Student: A single aspartate sits among the mostly hydrophobic residues of this site. The target is the HD-GYP domain of VC_1348, a probable cyclic di-GMP phosphodiesterase from Vibrio cholerae serotype O1.

Its sequence is: LDRMQDAVVFALASLAETRDPETGNHLLRTQHYVKVLAQRLATTDKYRDVLSPTVIDTYFKAAPLHDIGKVGIPDNILLKPGKLTPDEFTTMRNHALLGKLALEKAEKLSGACTALINVAKEIAMGHHEKWDGSGYPLGLKGDDIPLSARLMALADVYDALICRRVYKEPMSHEEAKAIILQGRGSHFDPMVIDAFLIEEQNFIDIAQKFAD

The starting 74-residue minibinder is: MSWEELQEFLLNSVAVLLRAFVAGGFEEELDEYERRMEEYIRTEPEYAPQVADFLREIRRFRRLGRRYLRALAQ

Structure prediction before any mutation:
């Protein structure tokens, strides 16, 4: 049953991803990055009692849904090569809210609130927030950003840097690491950065195991 | 229909898909969503390619989900 649920969630997330040319094994890699970060943070005093194995498994299963709201973005914006205009960027940013709304609609139909759906909403809404409050859609700052979304923010950026994109050659792990470290305390939660540094070999291994 | 109406429709279909495979049911409602997408594709050219791609993926998703549910029941 749990394996069936995982396969269905992954297939649904892939529906949004097939319309985004920047995909591939992105969902597989980023959900494993999130799990590795959560496992390391679970060893800290701050998160030991929050990040049970069950909570971490929920983060892992929910991470693929982070961009489900892209089904609501017109293809001429979603698939546009090059820079978006300010108006197009405003439309693109809506995928965060649209993802949350889709998950809320599913929740209402079921009549049951599940941990999976709650975490998926956190990640969808929050994964573009930045630790210093300069992100979107709400401008949340620091610990006001759900932990699951703070993990996803780093995982998503790492994957974007190491993978071939339509207009960008992949970076090495060391190049991606240098860029991510520049964001310590601004883009990224310092504790998430510290977890990444401890677990960097696992990131390398995951990137190789699930290479496009 | 307007983009905003289509957007709401697409988001609703995703919500029903997720609910159907988390808790079961909703096959008749999903059939109706697919029929409405087919109608849109035939009658409205503006976003027809995007709706056609989406319909193809929903059908793929439903086939995969049924196969897994059937295997689990065995």
């Amino acid at each position: 049953l749990d394996r069936m649920q995982d396969a269905v969630v992954f297939a649904l997330a892939s529906l949004a991803e097939t319309r985004d040319p920047e995909t591939g094994n992105h969902l597989l890699r980023t959900q494993h990055y999130v799990k590795v970060l959560a496992q390391r943070l679970a060893t800290t005093d701050k998160y030991r009692d929050v990040l049970s194995p069950t909570v971490i498994d929920t983060y892992f299963k929910a991470a693929p849904l982070h961009d489900i709201g892209k089904v609501g973005i017109p293809d001429n914006i979603l698939l546009k090569p090059g820079k978006l205009t300010p108006d197009e960027f405003t439309t693109m940013r809506n995928h965060a809210l649209l993802g949350k709304l889709a998950l809320e609609k599913a929740e209402k139909l079921s009549g049951a609130c599940t941990a999976l759906i709650n975490v998926a909403k956190e990640i969808a809404m929050g994964h573009h927030e930045k630790w210093d409050g300069s992100g979107y859609p709400l401008g949340l700052k620091g610990d006001d950003i759900p932990l699951s979304a703070r993990l996803m923010a780093l995982a998503d950026v790492y994957d974007a840097l190491i993978c071939r994109r339509v207009y960008k050659e992949p970076m090495s792990h060391e190049e991606a690491k240098a860029i991510i470290l520049q964001g310590r305390g601004s883009h990224f939660d310092p504790m998430v950065i510290d977890a990444f540094l401890i677990e960097e070999q696992n990131f390398i291994d995951i990137a190789q195991k699930f290479a496009d | 229909m307007s983009w905003e109406e289509l957007q709401e429709f697409l988001l609703n279909s995703v919500a029903v898909l997720l609910r159907a495979f988390v808790a079961g049911g909703f096959e008749e409602e999903l059939d109706e969503y697919e029929r409405r997408m087919e109608e849109y594709i035939r009658t409205e050219p503006e976003y027809a390619p995007q709706v056609a791609d989406f319909l193809r993926e929903i059908r793929r998703f439903r086939r995969l989900g049924r196969r897994y549910l059937r295997a689990l029941a065995q």

Tutor: All structures and binding effects here come from computation, not measurement. Each trial is ranked against the working design, the best variant so far.

Student: What happens to binding when the binder carries L11I?

Tutor: It likely goes up, so I11 is kept. In helix 1, leucine touches the target's L98 and K105, while isoleucine also reaches L101 and A102. Its branching may fit this hydrophobic patch better, although binder E8 loses its salt bridge to target K105.

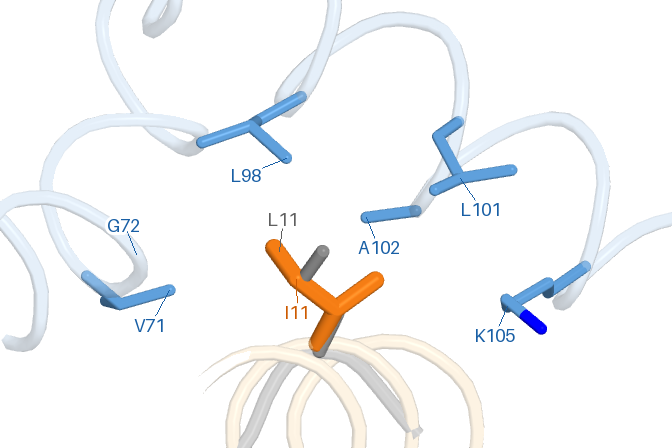
L11I is shown by target L98, L101, A102 and K105, with the old side chain gray, the new one orange and target residues blue. Throughout, dashed lines are the polar contacts of just the one model drawn; only those that persist from model to model count as bonds in the text.

Student: What consequence do L18A, F21L and Q50R have together?

Tutor: Predicted binding becomes stronger, and all three carry forward. Alanine only grazes target L12, L103 and A106, where leucine packs. L21 keeps target V8 and V9 but gives up Q5 and L116. In helix 3, R50 adds a salt bridge to that aspartate, target D75. No one substitution can take the credit.

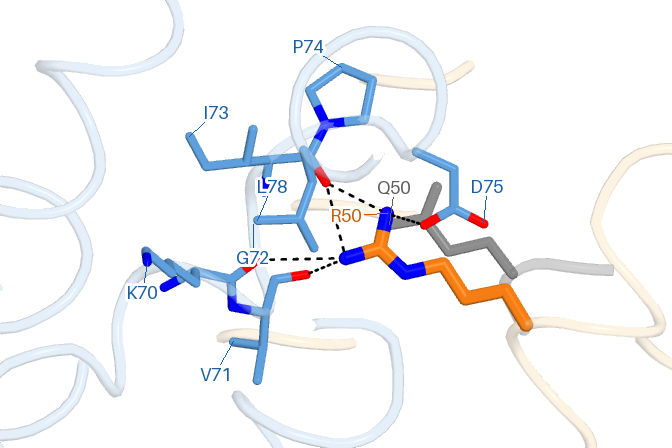
Q50R is shown with target K70, V71, I73 and D75.

Student: Would a variant with L21F and R50Q bind less well than the working design?

Tutor: Yes, far less well, by prediction. L21 rests on target V8 and V9 and R50 pairs with D75, but the variant cannot be placed reliably on the target, so no new contacts explain the drop.

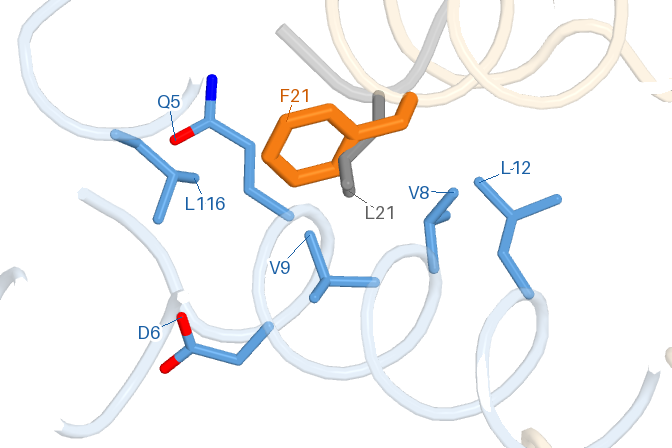
L21F is shown with target Q5, V8, V9 and L12.

Student: What happens with L17M and R50Q?

Tutor: Binding likely goes up, and both are kept. Position 17 shifts from target L12 to L15. Q50 gives up the salt bridge but hydrogen-bonds to the backbone of target I73 and D75. This points to L21F as the trouble in the previous trial, unless methionine is compensating here.

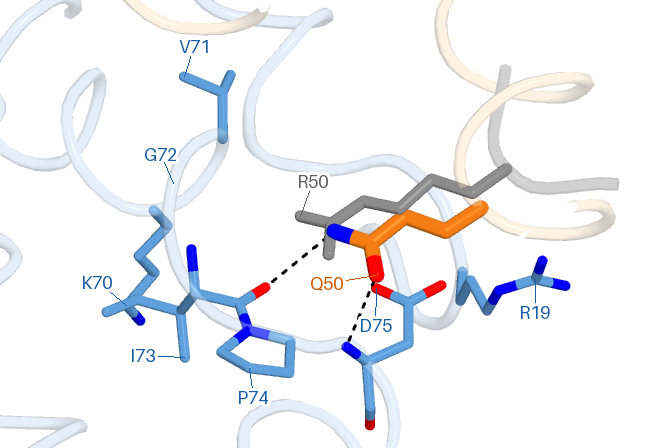
R50Q is shown with target I73, P74 and D75.

Student: What consequence does P49N have?

Tutor: Essentially none is predicted, so P49 stays. Neither residue holds a steady contact with the target, and the contact shifts elsewhere bring no clear gain.

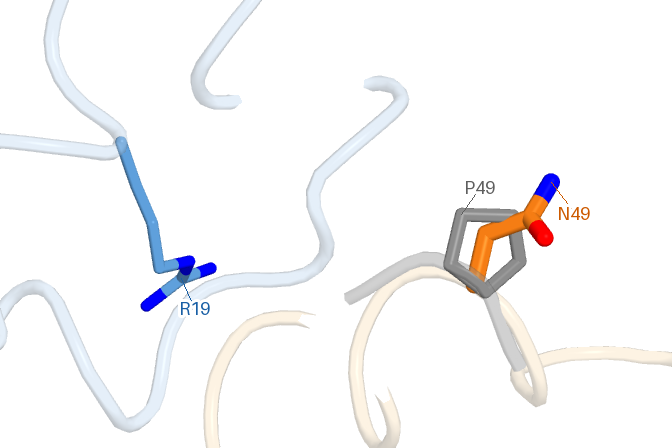
P49N is shown with target R19.

Student: Would R19A in the binder make it bind less well?

Tutor: No, it is expected to bind better, and A19 joins the working design. Alanine keeps arginine's contacts with target A106 and L109 and adds S110. Binder A23 and F26 now reach target S110 and L109, respectively, so removing the long side chain may let the surfaces settle together.

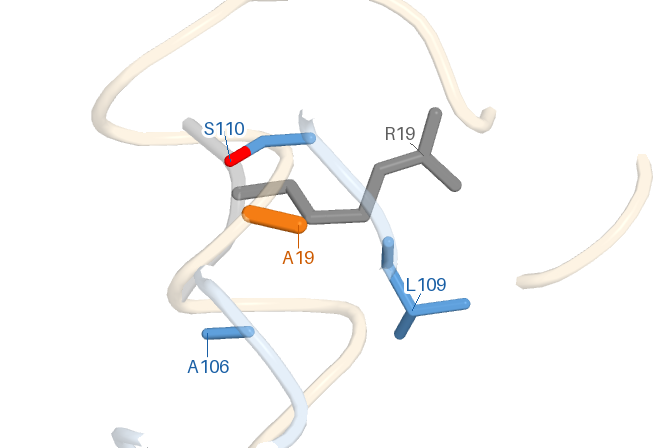
R19A is shown with target A106, L109 and S110.

Student: What happens to binding with F26Y?

Tutor: It likely stays put, and F26 remains. Either ring lies against target L109 from the binder's loop. Tyrosine adds a hydrogen bond to that residue's backbone, perhaps only repaying the cost of taking its hydroxyl out of water.

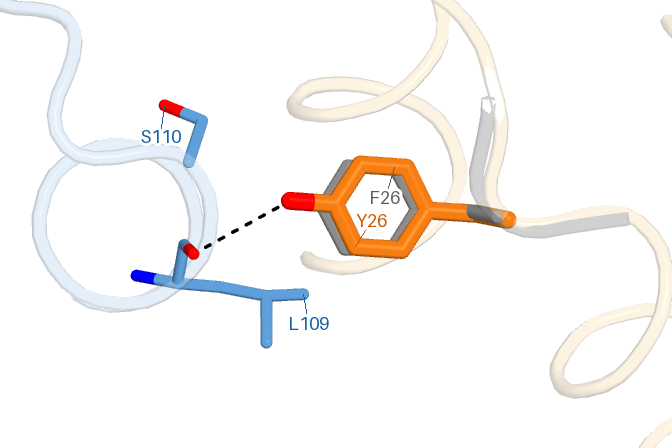
F26Y is shown with target L109 and S110.

Student: What do I11E, Q50P and D53R do to binding?

Tutor: It becomes far weaker in the prediction, with no dependable bound arrangement. In the working design, I11 sits on target L98, L101 and A102, Q50 on target R19 and D75, and D53 on target T18. Burying a charge at 11 or putting proline at 50 could be costly, but this trial separates none of the three.

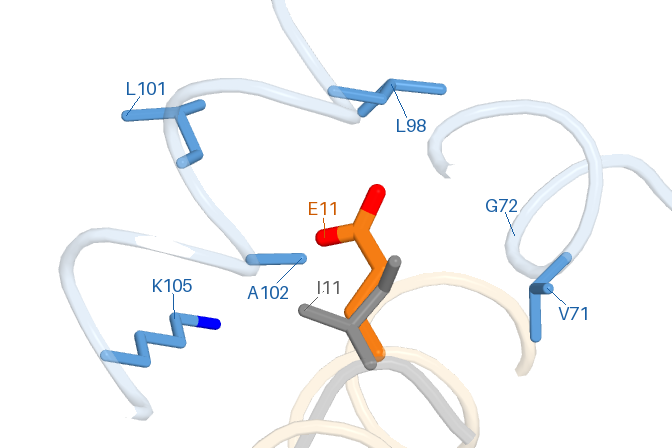
I11E is shown with target L98, L101, A102 and K105.

Student: Would a variant with A23Q, Q50Y and D53K bind less well?

Tutor: No, it is predicted to bind about as well, and none is kept. Q23 adds a hydrogen bond to the backbone of target S110. Y50 trades contact with target D75 for a hydrogen bond to V71's backbone, and K53 touches target T18 as aspartate does. Gains and losses may cancel.

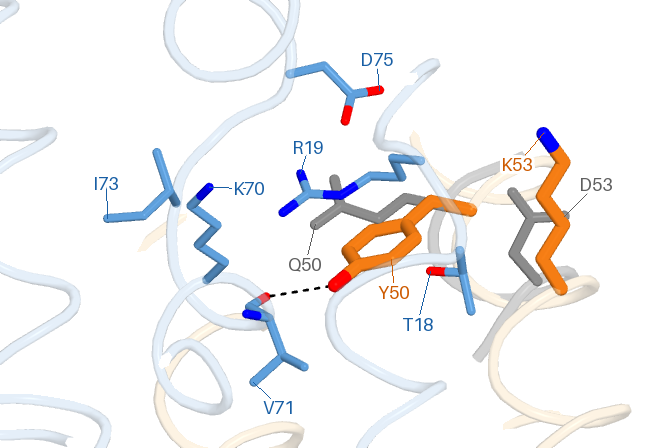
Q50Y and D53K are shown with target T18, R19, V71 and D75.

Student: What happens with A19Q, Y68S and A71W?

Tutor: Binding likely falls sharply. Q19 hydrogen-bonds to target S110 but leaves A106, and binder A23 and F26 lose their neighboring contacts. Serine at 68 retains target M4 but not L1 or Q5, while W71 touches only M4, as alanine does. Crowding at 19 and lost packing at 68 are both plausible causes.

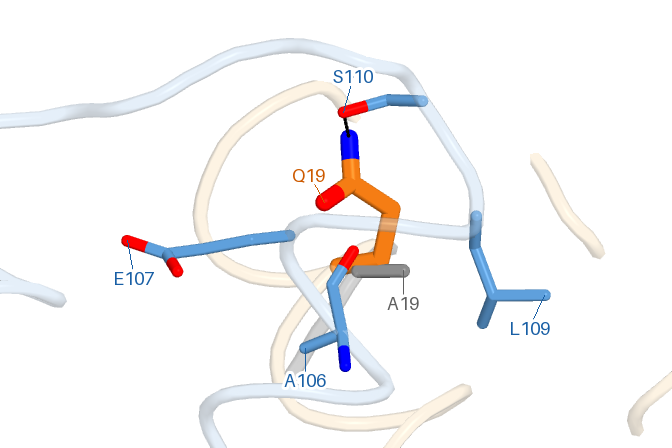
A19Q is shown with target A106, L109 and S110.

Student: What consequence does I58F have?

Tutor: Computed binding becomes stronger, so F58 carries forward. Both side chains merely brush target L15, so direct contact doesn't explain it. The effect may be indirect, since binder F26 gains target S110 and Q50 regains its hydrogen bond to the backbone of target D75.

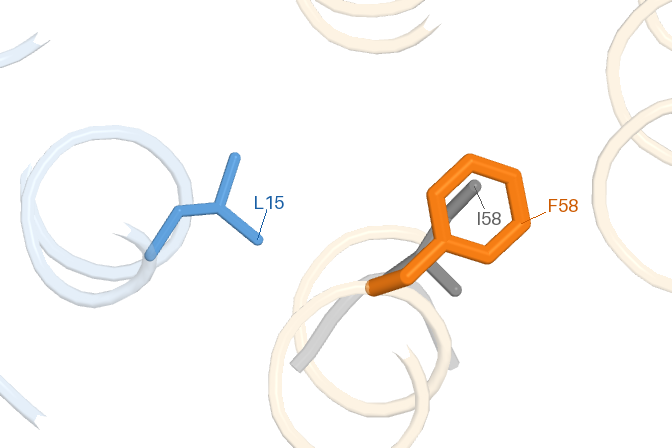
I58F is shown with target L15.

Student: Would the variant with Q50Y and D53E bind less well?

Tutor: Yes, it is predicted to bind far less well, and it yields no trustworthy complex. At stake are Q50's hydrogen bonds to the backbone of target I73 and D75, and D53's salt bridge with target R19. Tyrosine is tolerated in the earlier trial with K53, so a longer acidic side chain near target D75 may be the problem, though those designs also differ elsewhere.

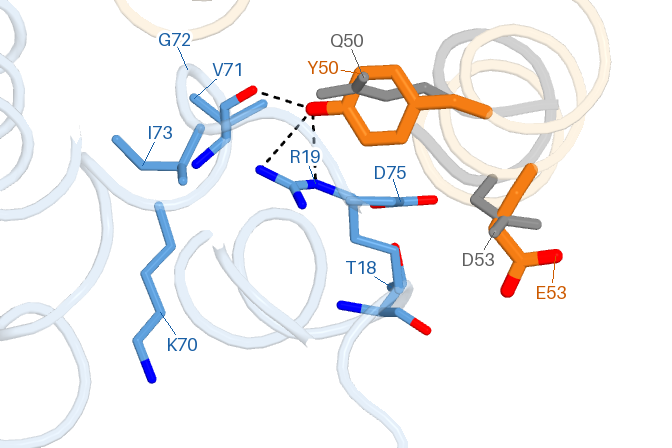
Q50Y and D53E are shown with target R19, I73 and D75.

Student: What happens with D53R, R56P and G65L?

Tutor: Binding likely goes up, and all three are adopted. Position 53 switches its salt bridge from target R19 to D75 and also meets L79. L65 rests against target V8, which glycine hardly reaches, while P56 loses a faint contact with target T18. Charge pairing and added hydrophobic packing could both help, but neither is isolated.

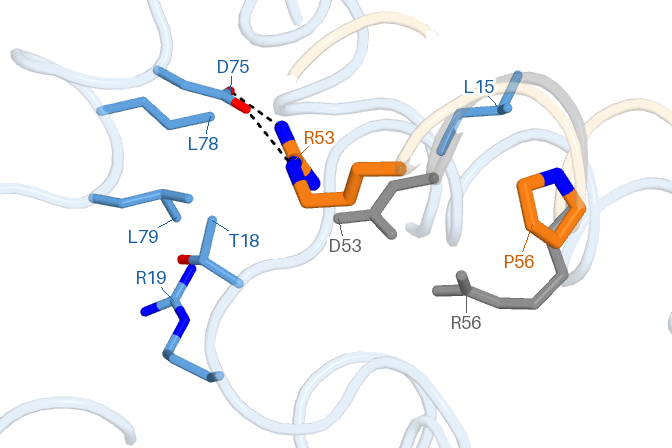
D53R and R56P are shown with target T18, R19, D75 and L79.

Student: What consequence do M17Q, Q50R and E57K have?

Tutor: Predicted binding is about unchanged, so the working design stands. Q17 keeps target L12 but loses L15. R50 forms a salt bridge with target D75, and K57 stays on target L15 while adding a hydrogen bond to S14's backbone. The polar gains may offset the lost packing.

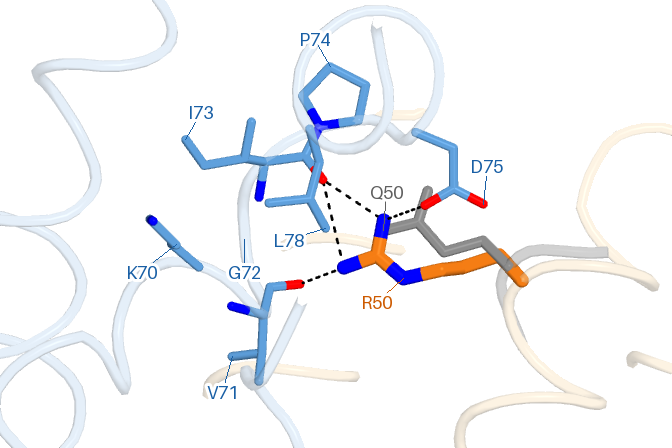
Q50R is shown with target V71, I73, P74 and D75.

Student: Would the L10W variant bind less well?

Tutor: Yes, slightly less well in the prediction, so L10 stays. Tryptophan presses on target V71, which leucine only skims, but binder Q7 loses target L98 and Q50's contacts rearrange. The large ring may disturb its neighbors.

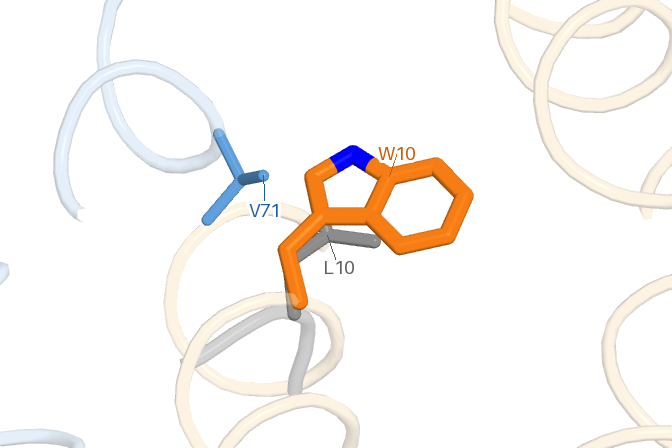
L10W is shown with target V71.

Student: What happens to binding with Q7M?

Tutor: It likely holds level, and Q7 remains. Methionine covers target G72 and L98 as glutamine does, without the hydrogen bond to G72's backbone. That bond seems replaceable.

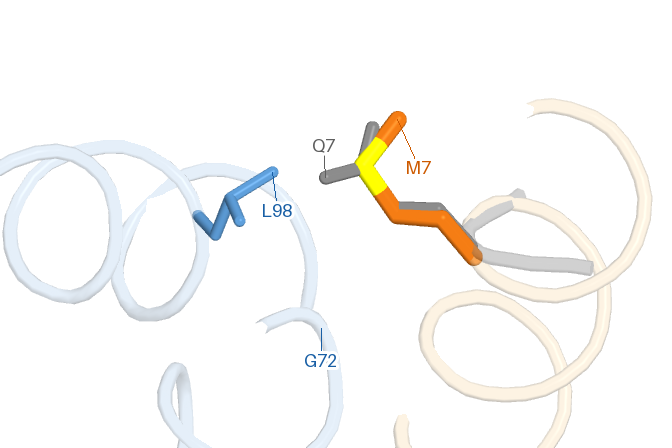
Q7M is shown with target G72 and L98.

Student: What consequence does Q50R have alone?

Tutor: Little or none is expected, so Q50 stays. Arginine gains a salt bridge with target D75 and bonds to the backbone of K70, V71 and I73, but leaves P74. Binder R53 loses target L79. With R53 already paired to D75, another positive charge may add little.

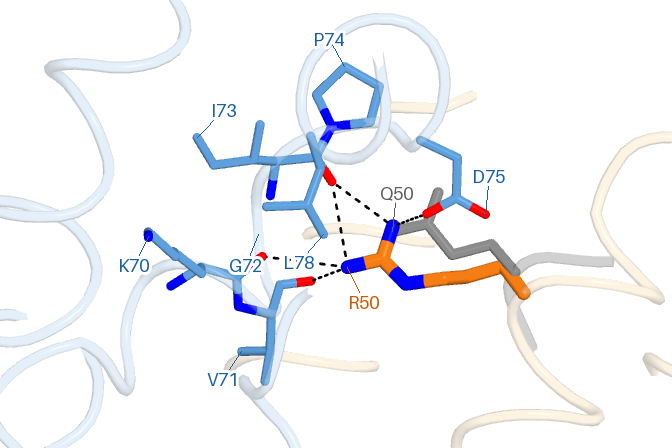
Q50R is shown with target K70, V71, I73, P74 and D75.

Student: Would the Y68L variant bind less well?

Tutor: No, about as well by prediction, and Y68 is retained. Leucine loses target L1 but still covers M4, Q5 and V8, suggesting that hydrophobic bulk is enough without a ring.

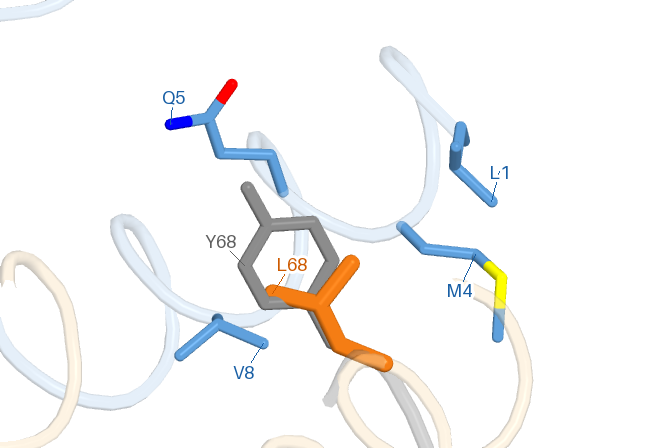
Y68L is shown with target L1, M4, Q5 and V8.

Student: What happens to binding with W3R?

Tutor: It likely stays put, so W3 remains. Tryptophan lies across target G72, I73 and P74, whereas arginine touches only P74. The broader contact apparently contributes little.

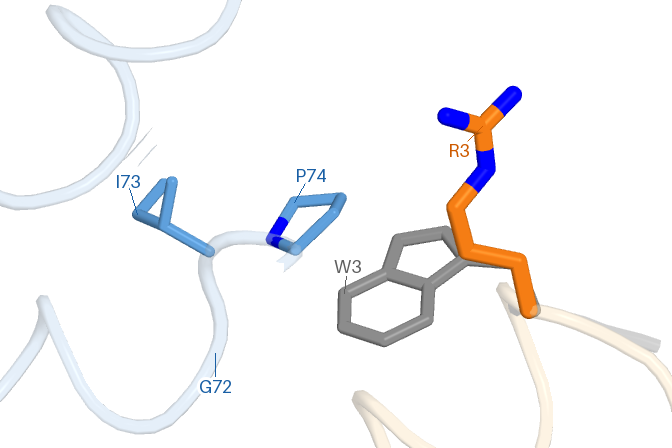
W3R is shown with target G72, I73 and P74.

Student: Which variant ranks highest overall?

Tutor: The one carrying L11I, L17M, L18A, R19A, F21L, D53R, R56P, I58F and G65L. It is predicted to bind far better than the start, with a confidently modelled interface.

Its sequence is: MSWEELQEFLINSVAVMAAALVAGGFEEELDEYERRMEEYIRTEPEYAPQVARFLPEFRRFRRLLRRYLRALAQ

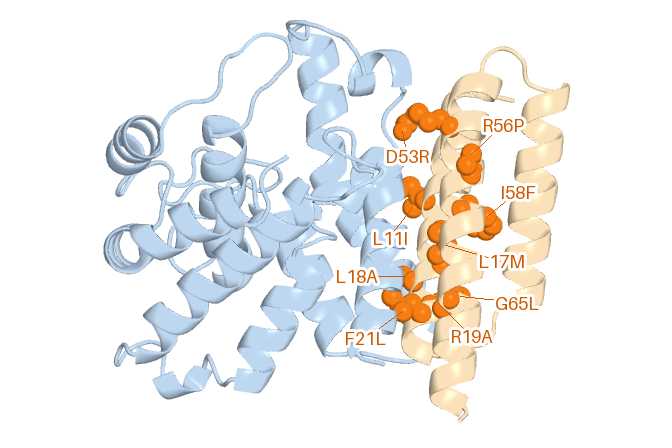
The whole final complex shows the target in pale blue and the binder in pale orange, with side chains that differ from the start as orange spheres.

Student: So what does this target want from a binder?

Tutor: The predictions favor two largely hydrophobic helical faces. On helix 1, they prefer isoleucine at 11 against target L98, L101 and A102, and a small residue at 19 against target A106, L109 and S110. Binder V14, M17 and L21 extend that face. On helix 3, F54, F61, L65 and a bulky residue at 68 cover the target's nonpolar stretch from M4 to L15. Phenylalanine is favored at 58 despite little direct contact.

Near target D75, the predictions favor a side chain at 50 that can hydrogen-bond to the target's backbone, such as glutamine or arginine. Arginine at 53 also appears suitable, though it is only seen alongside other substitutions. Extra polar contacts do not reliably improve predicted binding.

The predictions lean slightly against tryptophan at 10. They go strongly against combinations that include glutamate at 11 with proline at 50, tyrosine at 50 with glutamate at 53, or glutamine at 19 with serine at 68. Restoring phenylalanine at 21 beside binder A18 is also suspect, though in all these combinations the individual culprit remains uncertain.